# An antibody Fv against a HEAT repeat protein

The surface we are looking at is mostly helical, edged with loops, and mixes hydrophobic side chains with charged ones. It belongs to our target, a HEAT repeat domain-containing protein from Myxococcota, and our binder is an antibody Fv. Nobody has made or tested these binders, so every structure and binding effect is a prediction.

The target, possibly one domain of a larger protein: MAEHLRYEPIDPLSWDEVEERVATGGPDLHKVPIAVSLYADDPARALELLLTLATHEDGTVRGNALLGFGHLARRFRALPRERVDPLLQAGLSDPHPHVRRQAHYGLADVDHFAPH

The starting design: VH: EVKLVESGGGLVQPGGSLTLSCATSGFTFSSSWMYWVRQTPEKRLEWVAYIIGIVNLTYYSDAVKGRFTISRDNAKNTLFLQMSRLKSEDTAVYYCARNFFTIIGYWGQGTSVTVSS VL: DVVMTQTPLSLPVSLGDQASISCRSSQSRDLWSPSDSLHWYLQKPGQSPKLLIYKVSKRFSGVPDRFSGSGSGTDFTLKISRVEAEDLGVYFCSQGQALLTITFGGGTKLEIK

Modelled complex:
């Protein structure tokens, strides 16, 4: 079960590494939304990526993108809520339990740090 | 090879309706970012609508919001644009596009729509 | 809101000339405007547009190295070091926005003198 595993930090990725992983997919794609939202220096590129990954077929990828909106709100104290809110609301009732959890945490951060 | 083939264009009267189709092959359609982009008779390019993600999130330019509907059939690898209440300003060549974010990587050949009395 | 202005509107050249096309955005950068979402397309006569340069300076697959892009902020340039007949047509720039919308320039027609 997940609680007996050690958590490992998510390392920064260069934009070239991000683009390669998005283009090819693979087992670590779920880490990309987290790395980008925590560390990326270009908030517009980060948001663009999260908007596209928030609808990914893999629930771990799309859930982590929803959490990433919270990270951007926390870091930049702004977010274009018009585009982000529909994705967060959809995530609260997503069939994947990871997505529901990440939507909950992401929305809480967005409401607190980037209010309407 | 990526292929995008539009169809369904034609001459239509103002207030009329028309549905465009785009048959696709050579890429994973269901997860792709798909756009309609149009080129006016004055040769201006304008984005019209896009659909992203497996849950089919849709967005529209202000010029067409409320009149056009973008959709797709993932089983048939086909993108659609349902156009209603057409105006003369909607006269254009309509392109189906596969994007990488806002980069239009691949364009179809286009289908012509003329809105005239 | 955002307007992309291309200059010149028409650029007559002789084959072998160097050509330079400018693209200028009316909107200064804000937090959610991507800094490098500037792309170039070529529409040859009778064809659809095709991607030429993306992210300011990156050549798309199959694009010859005589094409180069540069710029930052609101000012961007496409250069062709030696114009060939296959380069003739209309060049469009585009700017992508954080909300996945796209604004195109009005086009620059590259044509023979």
């Amino acid at each position: 079960m997940a609680e007996h595993l050690r958590y490992e930090p998510i390392d920064p990725l260069s934009w070239d590494e991000v683009e390669e992983r998005v283009a090819t997919g693979g087992p670590d794609l779920h880490k990309v939304p987290i790395a980008v939202s925590l560390y990326a220096d270009d908030p517009a590129r980060a948001l663009e990526l999260l908007l596209t990954l928030a609808t990914h077929e893999d629930g771990t990828v799309r859930g982590n993108a929803l959490l990433g909106f919270g990270h951007l709100a926390r870091r930049f104290r702004a977010l274009p809520r018009e585009r982000v809110d529909p994705l967060l609301q959809a995530g609260l009732s997503d069939p994947h339990p990871h997505v529901r959890r990440q939507a909950h945490y992401g929305l809480a951060d967005v409401d607190h740090f980037a209010p309407h | 090879e990526v292929k995008l083939v539009e169809s369904g264009g034609g001459l239509v009267q103002p207030g009329g309706s028309l549905t465009l189709s785009c048959a696709t092959s050579g890429f994973t359609f269901s997860s792709s970012w798909m756009y309609w982009v149009r080129q006016t008779p004055e040769k201006r390019l304008e984005w019209v609508a896009y659909i992203i993600g497996i849950v089919n999130l849709t967005y529209y330019s202000d010029a067409v919001k409320g009149r056009f509907t973008i959709s797709r059939d993932n089983a048939k690898n086909t993108l659609f644009l349902q156009m209603s209440r057409l105006k003369s300003e909607d006269t254009a060549v309509y392109y189906c596009a596969r994007n990488f974010f806002t980069i239009i990587g691949y364009w179809g050949q286009g289908t012509s729509v003329t809105v005239s009395s | 809101d955002v307007v992309m202005t291309q200059t010149p509107l028409s650029l007559p050249v002789s084959l072998g000339d160097q050509a330079s096309i400018s693209c200028r955005s009316s909107q200064s950068r804000d937090l959610w405007s991507p800094s490098d979402s500037l792309h170039w397309y070529l529409q040859k006569p009778g064809q659809s547009p095709k991607l030429l340069i993306y992210k300011v300076s990156k050549r798309f697959s199959g694009v010859p190295d005589r094409f180069s892009g540069s710029g930052s902020g609101t000012d961007f340039t496409l250069k062709i070091s030696r114009v060939e007949a296959e380069d003739l047509g209309v060049y469009f720039c585009s700017q992508g926005q954080a909300l996945l919308t796209i604004t195109f320039g009005g086009g620059t027609k590259l044509e023979i003198k």

Numbering runs sequentially along each chain. Binder residues carry VH or VL, and unlabelled ones belong to the target. Each mutant is built on the best design so far, the current lead, and compared with it.

## 1. VL D36A

We begin in CDR-L1, where VL D36 lies against R45 and forms a salt bridge with it. Swap in alanine and the Fv ends up a weaker predicted binder. No reliable bound structure emerges, but losing the charge that pairs with the arginine is a plausible cause.

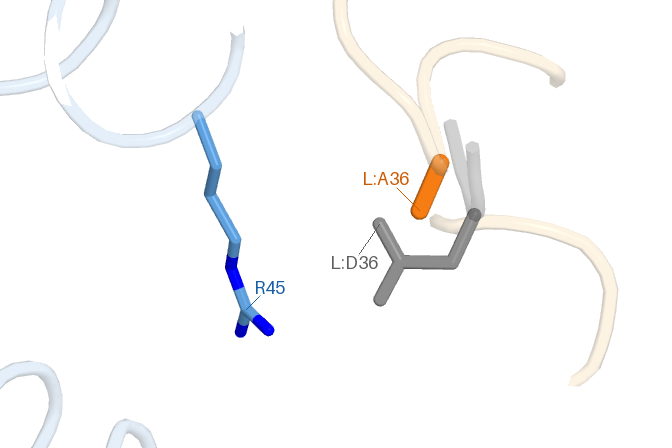
VL D36A beside R45, with the old side chain in gray, the new one in orange and target residues in blue. The close-ups each come from a single predicted structure, whose polar contacts are dashed; the text follows the consensus of the predictions, so the two can differ.

## 2. VL D36G

Now R45's partner loses its side chain altogether. In the VL D36G mutant, the modelled hold on the target is weaker, and the binder's position is uncertain. Glycine cannot form the salt bridge either, and may also loosen the loop.

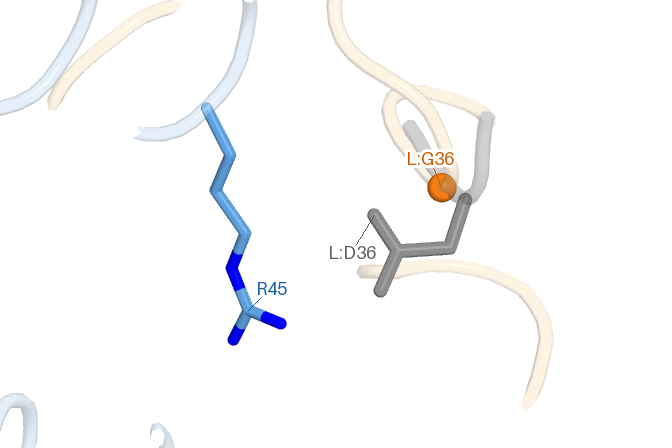
VL D36G near R45.

## 3. VH W33S + VL D36Y + VL L99Y

Here we alter VH W33, which rests on T52, VL D36, which pairs with R45, and VL L99, which meets P80 and R83. This mutant is thought to be less able to bind. Without a trustworthy structure, and with the substitutions arriving together, we cannot apportion the blame.

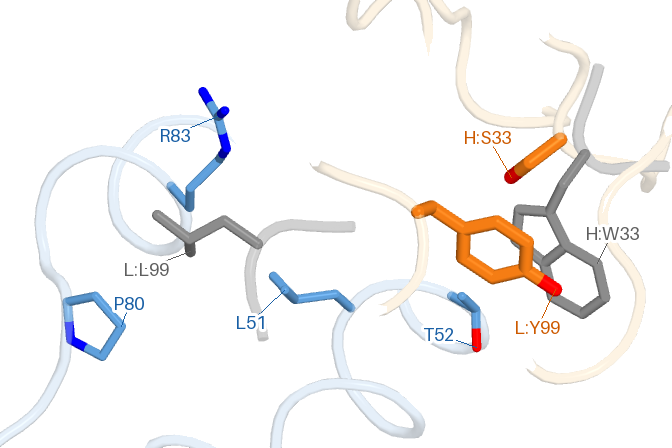
VL L99Y and VH W33S, laid onto the earlier design's pose, with L51, T52, P80 and R83.

## 4. VL W32Y

VL W32, in CDR-L1, spreads across a nonpolar patch formed by P43, L47, A78, L79 and P80. With tyrosine in place, predicted binding falls. The new contacts are uncertain, but a single ring probably covers less of the patch than tryptophan does.

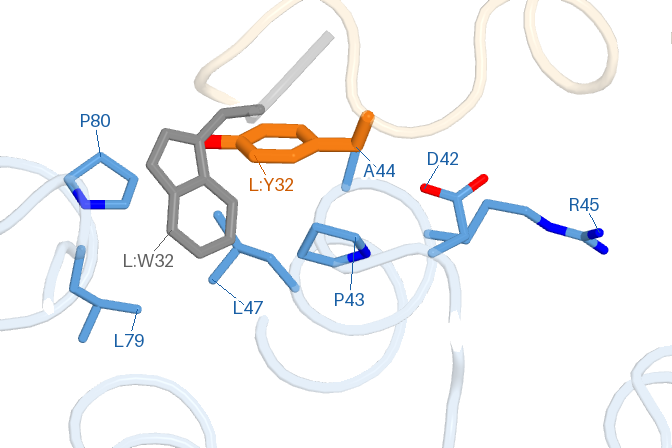
VL W32Y, laid onto the earlier design's pose, among residues including P43, L47, L79 and P80.

## 5. VL D36Q

Back at the salt bridge with R45, we try a side chain that is polar but neutral. VL D36Q is predicted to disfavor binding, and yields no dependable complex. Taken with alanine and glycine, this suggests that the starting design benefits from the negative charge itself.

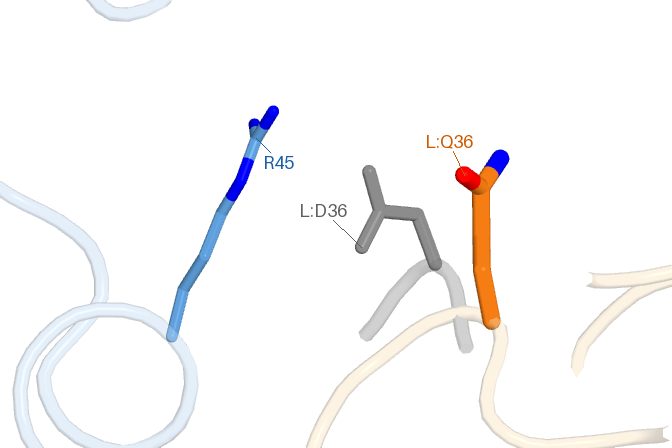
VL D36Q next to R45.

## 6. VL W32F

What about a purely hydrocarbon ring on the patch around P43, L47 and P80? Swap in VL W32F and we expect a weaker binder, again with no settled placement. So tyrosine's hydroxyl is unlikely to be the whole problem. The patch seems to prefer the broad indole ring.

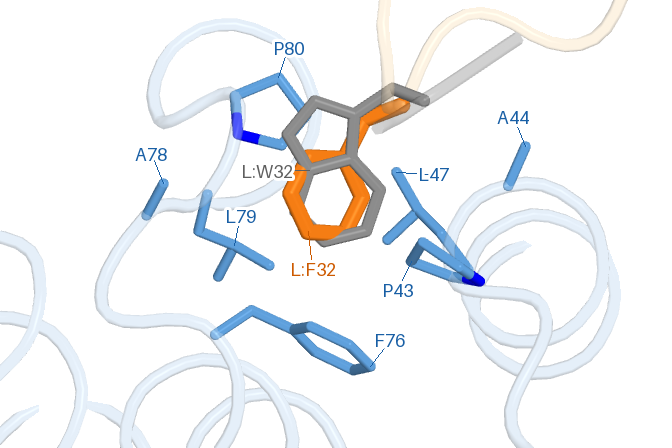
VL W32F with P43, A44, L47, F76, A78, L79 and P80.

## 7. VH V55P

We move to CDR-H2, where VH V55 only grazes T55. In the proline mutant, the computed hold on the target is stronger, and it becomes the current lead.

The proline sits against L87 and A90. Its compact ring likely suits that hydrophobic spot and may stiffen the loop. Elsewhere, VL L99 picks up E82, while VL D36 loses R45, salt bridge included. That pairing is evidently dispensable in this arrangement.

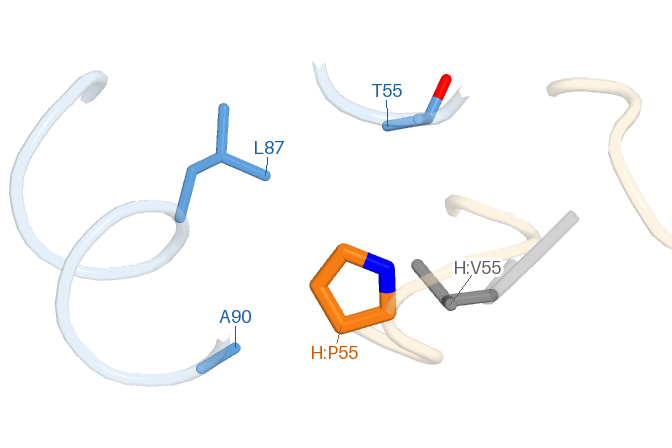
VH V55P with T55, L87 and A90.

## 8. VH L57T

Further along CDR-H2, VH L57 now leans on P86. The threonine mutant is thought to be less able to bind. It scarcely reaches P86, and although VH I52 gains contact with L87, that apparently does not compensate. A longer, nonpolar side chain seems the better match for the proline ring.

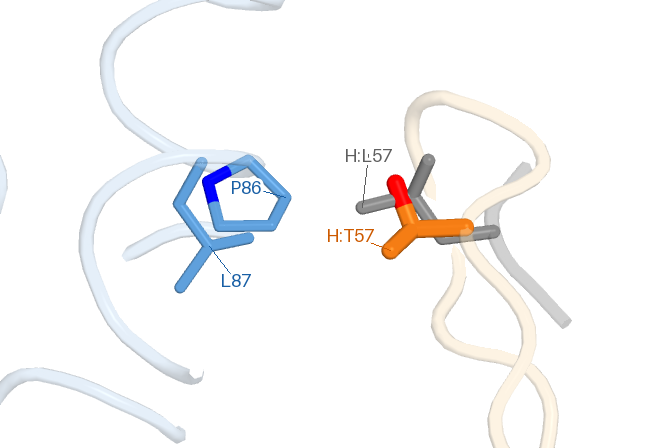
VH L57T near P86 and L87.

## 9. VH S31I + VL L31I + VL A98M

VH S31, in CDR-H1, has no lasting target contact. VL L31 rests on P43, and VL A98, in CDR-L3, skims L47, L51 and R83. With these substitutions in place, predicted binding falls. We get no reliable structure, so the contacts offer no explanation, and no single substitution can be held responsible.

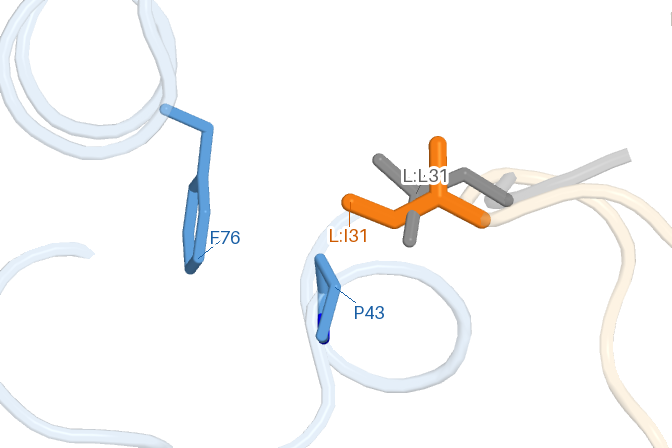
VL L31I with P43 and F76.

## 10. VL P34Y

VL P34, in CDR-L1, is nestled against A44 and E48. Tyrosine here is predicted to disfavor binding strongly, and the complex becomes uncertain. Perhaps the bulky aromatic ring cannot fit so close to the helix.

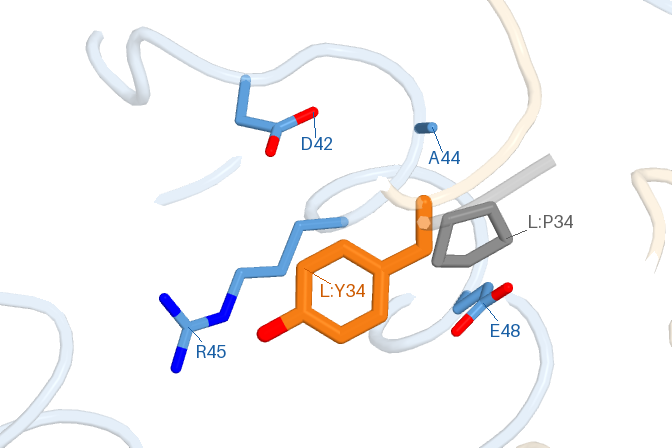
VL P34Y with D42, A44, R45 and E48.

## 11. VH Y50W

VH Y50, at the base of CDR-H2, just brushes R83. Swap in tryptophan and the Fv ends up a far weaker predicted binder, with no convincing placement. So light a contact hardly explains the loss. The larger ring may crowd the neighboring loops.

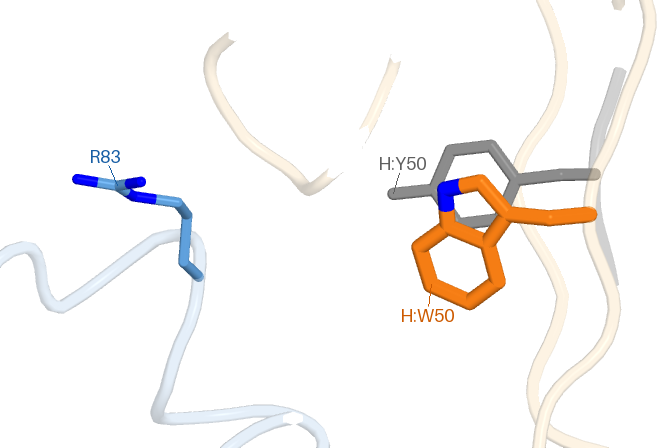
VH Y50W near R83.

## 12. VL L100Q

In CDR-L3, VL L100 lies along R83. In the glutamine mutant, the modelled hold on the target is far stronger, and we carry it forward alongside VH V55P.

Glutamine still lies against R83, and a polar amide may be more comfortable than leucine beside that charge. The local contacts do not account for so large a gain, though, and the wider interface shifts too. VH I54 gains E57, VH T102 gains T52, and VL K58 forms a salt bridge with E19. Meanwhile VH F101 leaves E48 and T52, and VL L99 leaves E82.

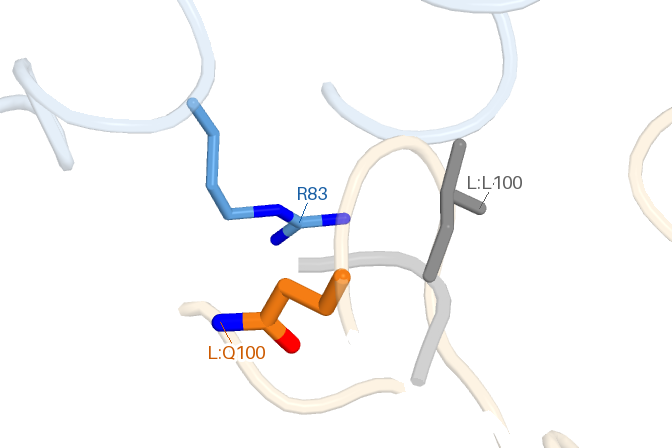
VL L100Q beside R83.

## 13. VH I54T

VH I54, in CDR-H2, presses against E57 and R62. The threonine mutant is thought to be less able to bind, and the new residue keeps no consistent contact. Charged side chains have hydrocarbon stems, and isoleucine probably covers these in a way the smaller threonine cannot.

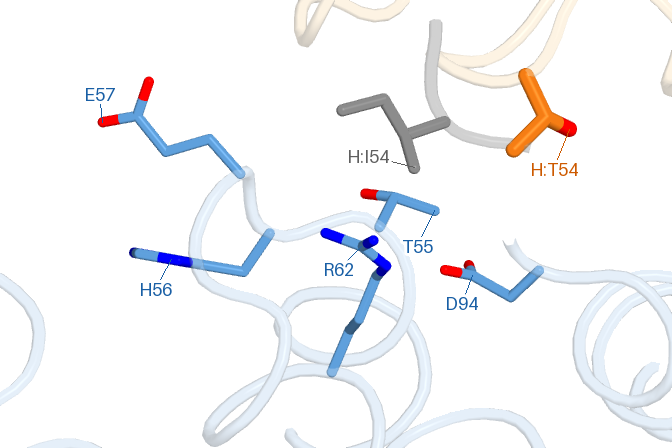
VH I54T with T55, H56, E57, R62 and D94.

## 14. VL L31I + VL P34L + VL L99F

At this point VL L31 touches P43, VL P34 touches A44 and E48, and VL L99 touches L87. With the three substitutions in place, predicted binding rises, and this mutant becomes the current lead.

VL I31 keeps P43, adds F76 and makes a backbone-to-backbone hydrogen bond with A44. VL L34 extends its reach to R45, and VL F99 spans L51, R83 and L87. In addition, VH L57 meets L87, VH T102 hydrogen-bonds to E48, and VL K58 no longer sits close to the like-charged R45.

Fuller nonpolar packing is a likely reason, but the credit belongs to the set. Notice that VL L31I also appears in mutant 9, with different companions and the opposite outcome.

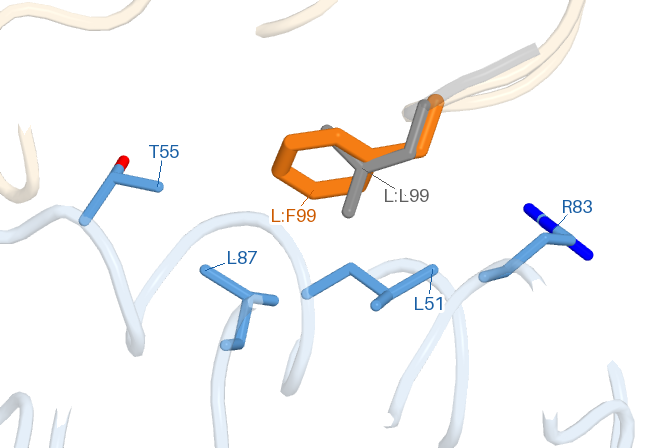
VL L99F with L51, T55, R83 and L87.

## 15. VH F101I + VL S33F + VL L34A

VH F101, in CDR-H3, now has no regular target contact. VL S33 grazes A44, and VL L34 covers A44, R45 and E48. Together, these substitutions are predicted to disfavor binding strongly.

VH I101 stays off the target, VL F33 still only grazes A44, and VL A34 retains A44 alone. VH T102 loses its hydrogen bond to E48, and VL I31 loses F76. VL D36 regains its salt bridge with R45 and VL Q97 meets E48, yet these do not rescue the mutant. Thinner coverage of the helix may contribute, though we cannot separate the substitutions.

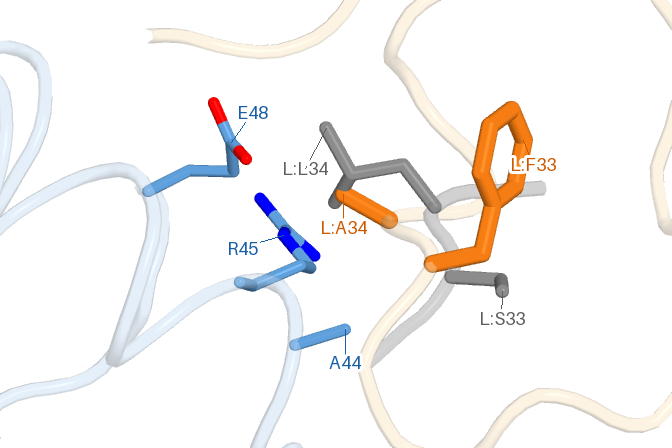
VL L34A and VL S33F with A44, R45 and E48.

## What this target wants

The best design overall is mutant 14, carrying VH V55P + VL L31I + VL P34L + VL L99F + VL L100Q. It is predicted to bind far better than the start, through a confidently modelled interface.

Its sequence: VH: EVKLVESGGGLVQPGGSLTLSCATSGFTFSSSWMYWVRQTPEKRLEWVAYIIGIPNLTYYSDAVKGRFTISRDNAKNTLFLQMSRLKSEDTAVYYCARNFFTIIGYWGQGTSVTVSS VL: DVVMTQTPLSLPVSLGDQASISCRSSQSRDIWSLSDSLHWYLQKPGQSPKLLIYKVSKRFSGVPDRFSGSGSGTDFTLKISRVEAEDLGVYFCSQGQAFQTITFGGGTKLEIK

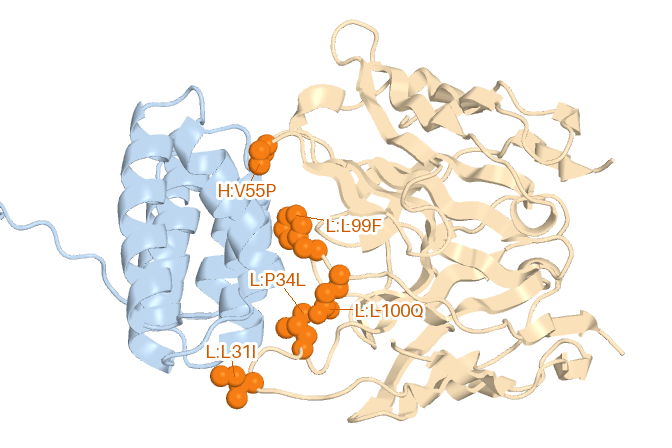
The whole final complex, with the target in pale blue, the binder in pale orange and side chains that differ from the start as orange spheres.

The predictions favor broad nonpolar coverage from CDR-L1, with tryptophan at VL 32 on the patch around P43, L47, F76 and P80. Beside it, the best design has medium-sized aliphatic residues at VL 31 and VL 34, supported only as a set with phenylalanine at VL 99.

In CDR-H2, they favor isoleucine at VH 54 against E57 and R62, proline at VH 55 on L87 and A90, and leucine at VH 57 on P86. In CDR-L3, they favor polar glutamine at VL 100 beside R83. Hydrogen bonds complete the modelled interface: VH W33 to T55, VH T102 to E48, and the VL A98 backbone to E48 and R83.

They argue against smaller rings at VL 32, threonine at VH 54 or VH 57, and especially tyrosine at VL 34 or tryptophan at VH 50. Keeping aspartate at VL 36 is the cautious choice, although its salt bridge is absent from the best design. On this surface, the predictions seem to reward well-fitted side chains more consistently than charge pairs.